Mutating a nanobody against a dynein light chain

A phenylalanine on a helix was the landmark of this site on the dynein light chain from Metakinetoplastina. In the starting model, all three of the nanobody's binding loops (CDRs) met its ring, with leucines nearby and charged residues farther along the helix.

Target sequence: MAGTVAVVKESAMSRELQQDCIDCAAYALHELGLHEQTAIAQFIKRELDSKYGSRFHCIVGRSFGSYVGHDGQYFVYFLIGDCAFLIWRTVDTFEERVFYVPVDDLAIGRLQ

Starting nanobody: EVQLVESGGGTVQPGGSLRLSCEVSGTTSTILHMGWDRQAPGKQRELVATIRYNGSAEYADSVKGRFAISRDKDKNTVYLEMNNLKPEDTAVYYCDVWVYLRARGILVESWGQGTQVTVSS

The two are predicted to dock like this:
Amino acid sequence: MAGTVAVVKESAMSRELQQDCIDCAAYALHELGLHEQTAIAQFIKRELDSKYGSRFHCIVGRSFGSYVGHDGQYFVYFLIGDCAFLIWRTVDTFEERVFYVPVDDLAIGRLQ
Amino acid sequence: EVQLVESGGGTVQPGGSLRLSCEVSGTTSTILHMGWDRQAPGKQRELVATIRYNGSAEYADSVKGRFAISRDKDKNTVYLEMNNLKPEDTAVYYCDVWVYLRARGILVESWGQGTQVTVSS
């Protein structure tokens, strides 16, 4: 996706997967014209599940708190414009670790 | 509201070929994704092939080099060409589409009734 500017806030993904997440989000926003944040999240999750296997999850919004468990290698948090994207994959074993995702007060406003 | 009609299944010998087609009708809404899944008896449903958002095809490892997915956007039809078929390919094959329902602001995934592919000696 040429010309898309994403600000990556935190990532534990490979470079290739991170870029695919960003490209997918940009495509949903700019090429498909999906207006609802849930439709954008659905599209991103289903695209990633389709290519990389199940258990991807996505939150799209301007400001949110989150507390999610992920496998330590499939997690990214980035902004495109004033839209924040949190994408992660859960484990399929009992050995999962819990990782926290901070609220991004730069997206809309601060939660203080 | 979205209707999917799969066709082209049947019984073939190992090494044979089949061409599946899926025709999507009942909507003028945007079709965001088209692909094929399959489910063999006693096994979980698995993705076989898909055309991604960027136009590229993705395949399950078990079918790479043997299967080819393609789409005719003018007809809202997706095809799966299956070559060098093996007994392990025996399954019900489902057309899988995602449609953006603008009035509801959601994506809906739809599957057809499936078409049986049987590969037997």

That phenylalanine, target F43, lay against binder L32 in CDR1, Y53 in CDR2, and W98 and L107 in CDR3. Around this patch, binder R52 formed salt bridges with target D20 and E47, and binder E109 paired with target R46. All structures and binding outcomes here were computational estimates, and none was measured. Each round made one mutation in the incumbent, the best nanobody up to that point, and was judged against it.

The first round changed Y to L at position 53 in CDR2, and the modelled interface deteriorated. The tyrosine had rested against target C24, Y27, F43 and E47 while hydrogen bonding to D20. Leucine is hydrophobic too, but lacks the broad ring and the hydroxyl, which may explain the loss. The variant could not be placed reliably, so its own contacts were unknown.

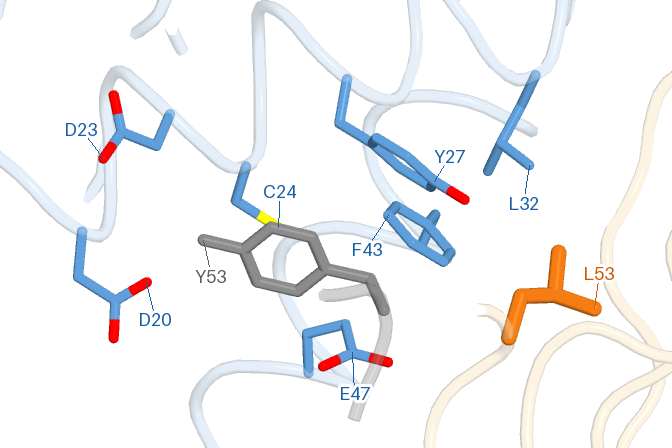
Y to L at position 53, overlaid on the earlier pose, with the old side chain in gray, the new one in orange and target residues including C24, Y27, F43 and E47 in blue. Here and below, any dashes link polar atoms that lie close in one sampled model; the text counts only contacts that most of the models share.

Round two tried Y to G at position 53, which was predicted to diminish binding sharply. Again no dependable pose emerged. Glycine removes the side chain altogether and loosens the backbone, so it probably gave up even the partial coverage a leucine could offer. The starting design remained the incumbent.

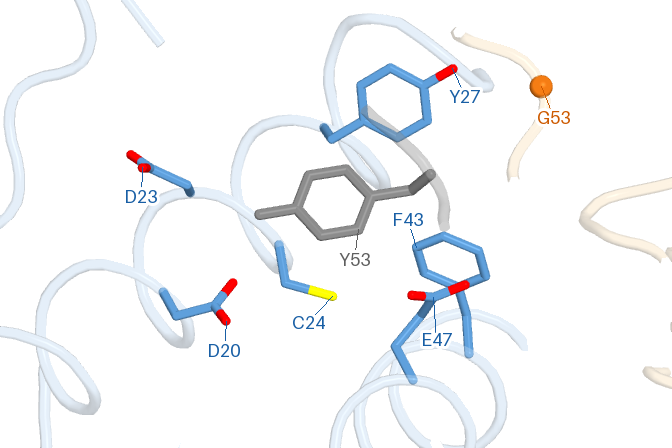
Y to G at position 53, overlaid on the earlier pose beside target C24, Y27, F43 and E47.

With L to F at position 107 in CDR3, round three improved the modelled interface and produced a new incumbent. Like the leucine, the phenylalanine lay against target A39, Q42 and F43, although a backbone hydrogen bond to Q42 disappeared. The larger ring plausibly covered this stretch of helix better and suited its aromatic neighbour.

Contacts also shifted elsewhere. Binder T30 met target L32, binder R102 hydrogen bonded to that leucine's backbone, and binder H33 settled against target E47. Meanwhile binder L47 left target S50, and binder Y53 lost its hydrogen bond to target D20. Some of the gain may therefore have come from this wider adjustment.

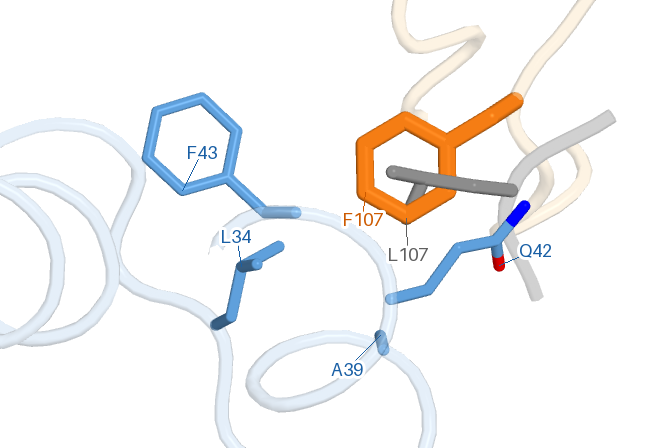
L to F at position 107, with target L34, A39, Q42 and F43.

In round four, R to T at position 52 in CDR2 made the modelled interface deteriorate badly. The arginine had bridged to target D20 and E47 and lain along K51, despite their shared positive charge. A short, neutral threonine probably could not replace those contacts, though the variant's pose was too uncertain to tell.

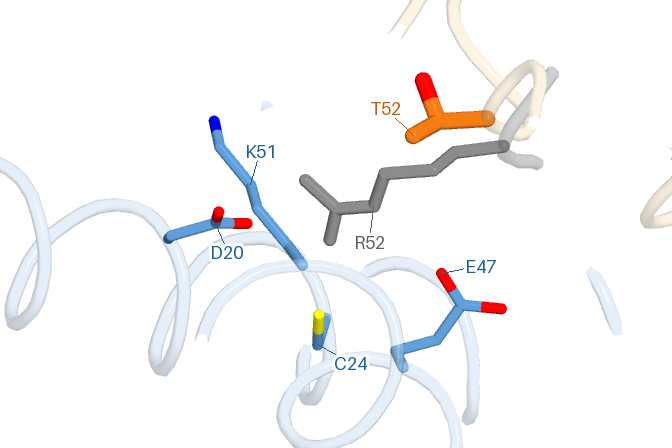
R to T at position 52, overlaid on the earlier pose near target D20, E47 and K51.

Round five, E to Y at position 58 in CDR2, left predicted binding about the same. Either side chain leaned on target K51. Binder R52 gained packing and a backbone hydrogen bond with target E47, and binder S56 a hydrogen bond to target K51, but these additions brought no clear benefit and the mutation was dropped.

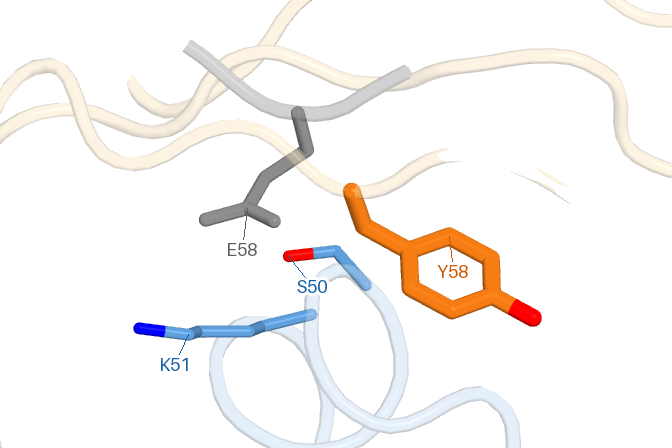
E to Y at position 58, with target S50 and K51.

Y to P at position 53 followed in round six and was predicted to diminish binding greatly. The incumbent's tyrosine still sat against target C24, Y27, F43 and E47, whereas the proline variant had no trustworthy placement. Proline may have distorted the loop, but the simplest reading was that it, like leucine and glycine, could not fill the space of the aromatic ring.

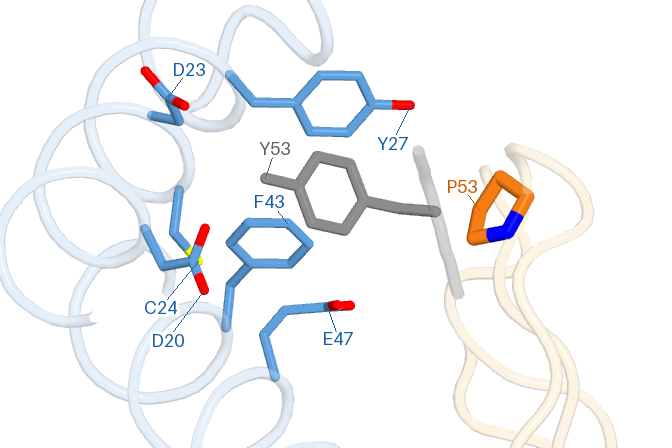
Y to P at position 53, with target residues including C24, Y27, F43 and E47.

Round seven changed E to D at position 109 in CDR3. The modelled interface improved, and the mutation was carried forward. Both acids formed a salt bridge with target R46, so the contacts alone did not explain the gain. Aspartate is one methylene shorter and may have held the charge in place with less flexibility.

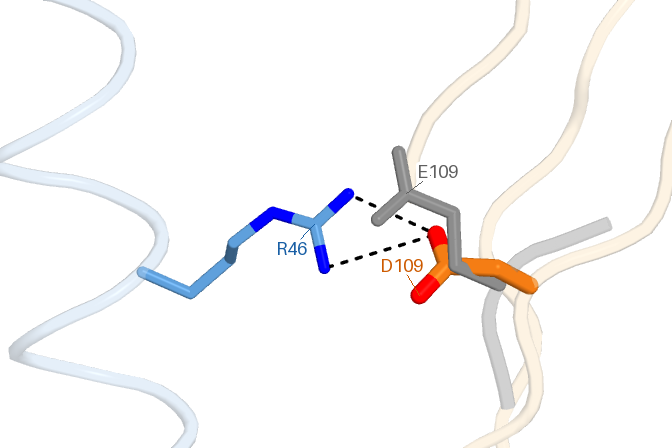
E to D at position 109, with target R46.

Round eight repeated R to T at position 52 on the new incumbent, where it was predicted to diminish binding. Here the arginine had paired with target E47 and lain against K51, while the threonine only grazed E47 and S50. The mutation removed the like-charge clash with K51, but apparently at too great a cost in contact.

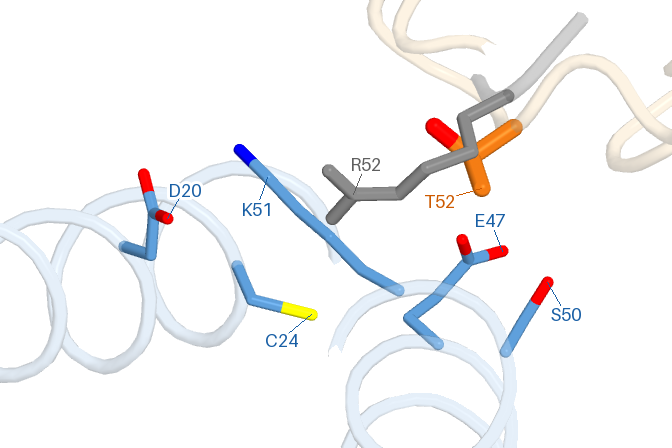
R to T at position 52, with target residues including E47, S50 and K51.

R to L at position 52, in round nine, was predicted to boost binding and joined the incumbent. Leucine also gave up the salt bridge to target E47, but it fitted against S50 and K51. A lysine's stem offers a hydrocarbon surface, and leucine could plausibly use it without bringing a positive charge close to the lysine's tip. In hindsight, threonine's trouble looked more like poor reach than the missing charge.

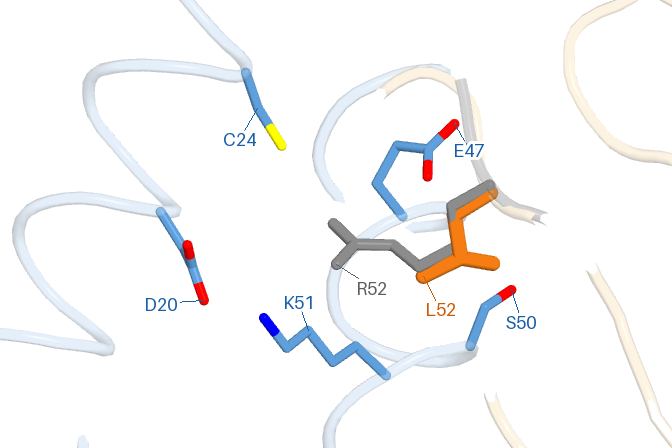
R to L at position 52, with target residues including E47, S50 and K51.

Round ten made S to T at position 56 in CDR2, and the modelled interface held level. The serine had no consistent contact with the target, and the threonine merely brushed target K51. An extra methyl group at this edge seemed to matter little, and serine stayed.

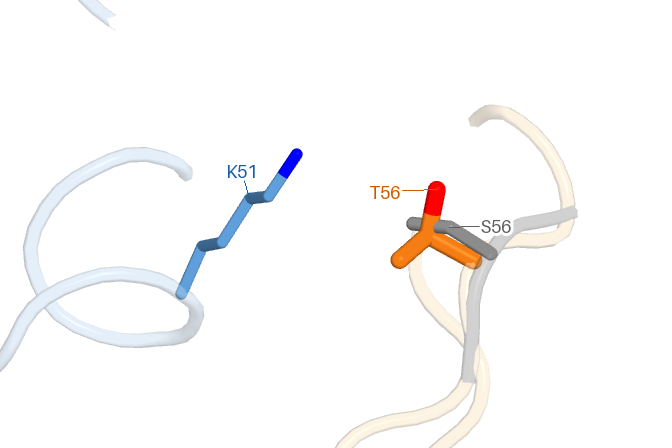
S to T at position 56, with target K51.

After D to W at position 109 in round eleven, the modelled interface deteriorated severely. The aspartate's salt bridge with target R46 gave way to a glancing contact. Tryptophan can stack against arginine, but it made no such close approach here. Since both acids had formed the bridge, the likely lesson was that this position needed negative charge, although the indole's bulk may also have hurt.

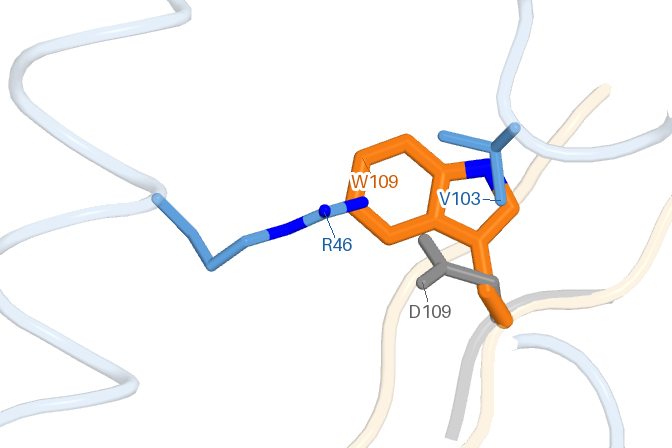
D to W at position 109, with the old binder overlaid on the new pose beside target R46 and V103.

Round twelve introduced E to R at position 58, with no appreciable change in predicted binding. The arginine kept the contact with target K51 and added a hydrogen bond to its backbone. With glutamate, tyrosine and arginine all faring alike, charge seemed unimportant here, and the incumbent kept its glutamate.

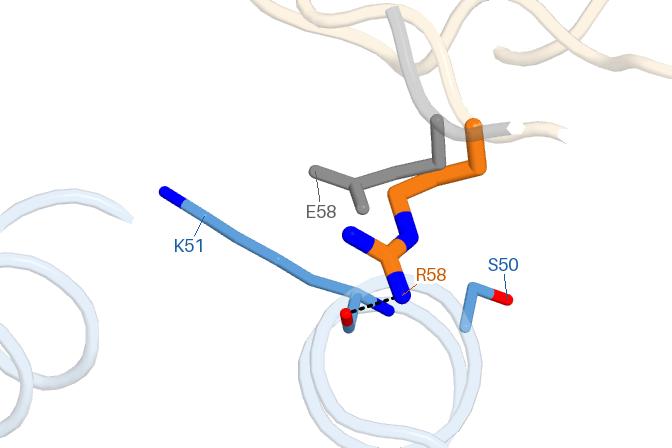
E to R at position 58, with target S50 and K51.

In round thirteen, I to E at position 106 in CDR3 left the modelled interface much as it was. Although next in sequence to binder F107, neither residue engaged the target consistently, which probably explained why so large a chemical change passed without effect. It was not retained.

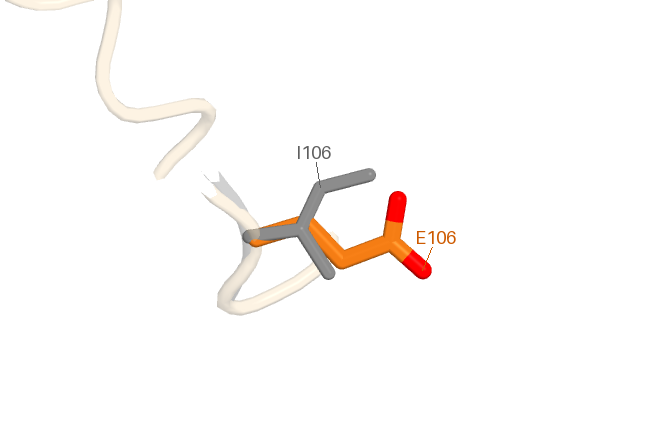
I to E at position 106, with no target residue near enough to be drawn.

A to T at position 57 in CDR2 came in round fourteen, and predicted binding stayed about level. Neither side chain made a lasting contact with the target, so the added hydroxyl and methyl presumably had nothing there to act on. Alanine remained.

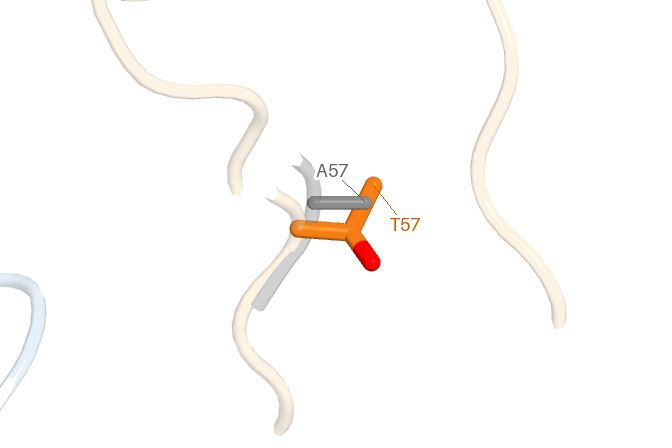
A to T at position 57, with no target residue within drawing distance.

Round fifteen tested T to S at position 30 in CDR1, and the modelled interface neither improved nor deteriorated appreciably. Threonine had rested on target L32, which serine scarcely reached. That contact appeared to contribute little, and the incumbent stood.

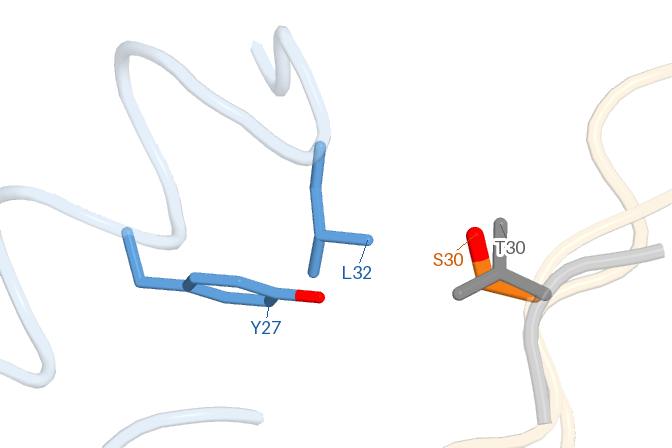
T to S at position 30, with target Y27 and L32.

For round sixteen the mutation was L to V at position 52, which was predicted to diminish binding. Leucine's fit against target S50 and K51 became faint contact with E47 and S50, and a new hydrogen bond from binder E58 to target S50 did not compensate. Valine is short and branched near the backbone, like threonine, and it too fell short of K51. Hydrophobicity without length was apparently insufficient.

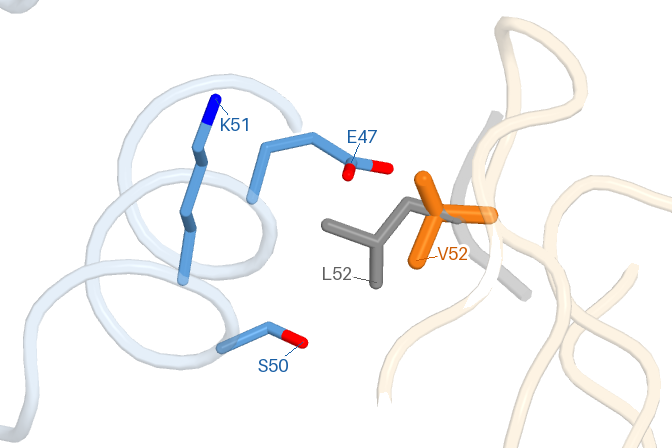
L to V at position 52, with target E47, S50 and K51.

Round seventeen changed Y to L at position 100 in CDR3, leaving predicted binding essentially unchanged. Leucine preserved the contact with target L34 and also reached target L32, against which binder R102 gained packing and binder T30 lost it. This hydrophobic patch seemed to accept an aliphatic side chain as readily as a ring, and the tyrosine was kept.

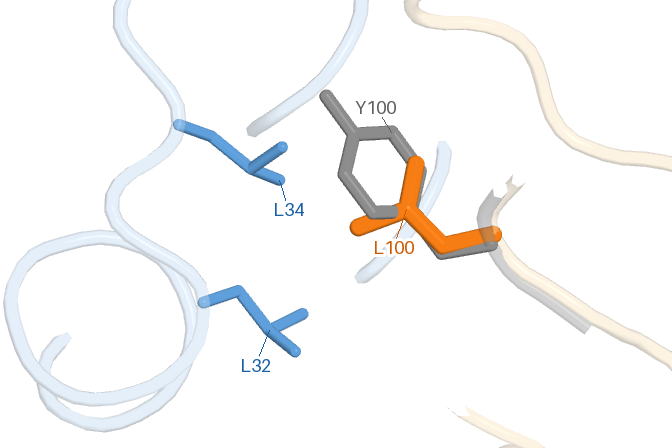
Y to L at position 100, with target L32 and L34.

With T to A at position 30 in round eighteen, the modelled interface was about as good as before. Alanine, like serine, only skimmed target L32. Neither threonine's hydroxyl nor its extra bulk seemed necessary, but removing them offered no advantage, so the incumbent stayed.

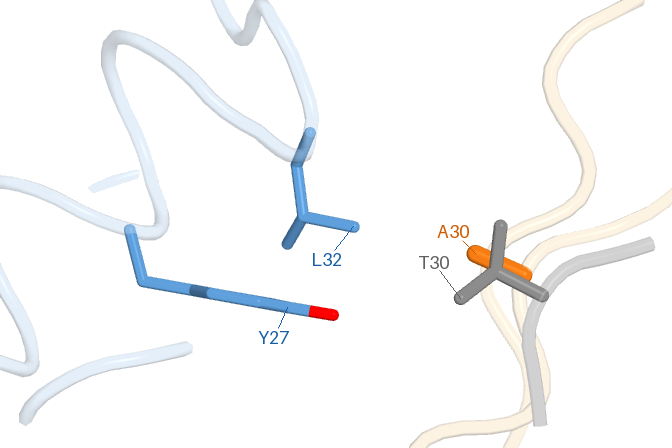
T to A at position 30, with target Y27 and L32.

The best design overall was the incumbent from round nine, carrying L to F at position 107, E to D at position 109 and R to L at position 52. Together these were predicted to boost binding greatly over the start, though confidence in the modelled interface was only moderate.

Final nanobody: EVQLVESGGGTVQPGGSLRLSCEVSGTTSTILHMGWDRQAPGKQRELVATILYNGSAEYADSVKGRFAISRDKDKNTVYLEMNNLKPEDTAVYYCDVWVYLRARGIFVDSWGQGTQVTVSS

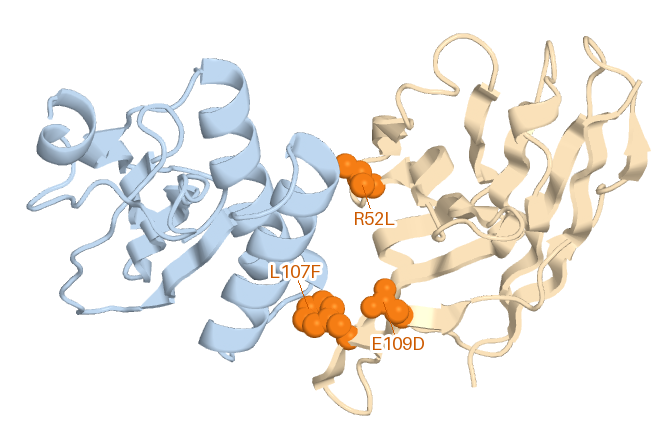
The final complex, with the target in pale blue, the binder in pale orange and its mutated side chains L52, F107 and D109 as orange spheres.

The predictions favored a binder that surrounded target F43 with hydrophobic and especially aromatic side chains. That meant tyrosine at binder position 53, also spanning target C24, Y27 and E47, and phenylalanine at position 107, also covering target A39 and Q42. Binder L32 and W98 completed this cluster, while binder H33 and R102 hydrogen bonded to target E47 and the backbone of target L32, respectively, though none of these was tested by mutation. On the flanks, the models preferred an acid at binder position 109 facing target R46, aspartate over glutamate, and at position 52 an uncharged side chain long enough to reach target S50 and K51, as leucine did.

They disfavored leucine, glycine or proline at binder position 53, short branched residues at 52, and a bulky neutral ring at 109. Binder positions 30, 56, 57, 58, 100 and 106 tolerated the mutations tried, and extra contacts at those margins were not enough to boost predicted binding.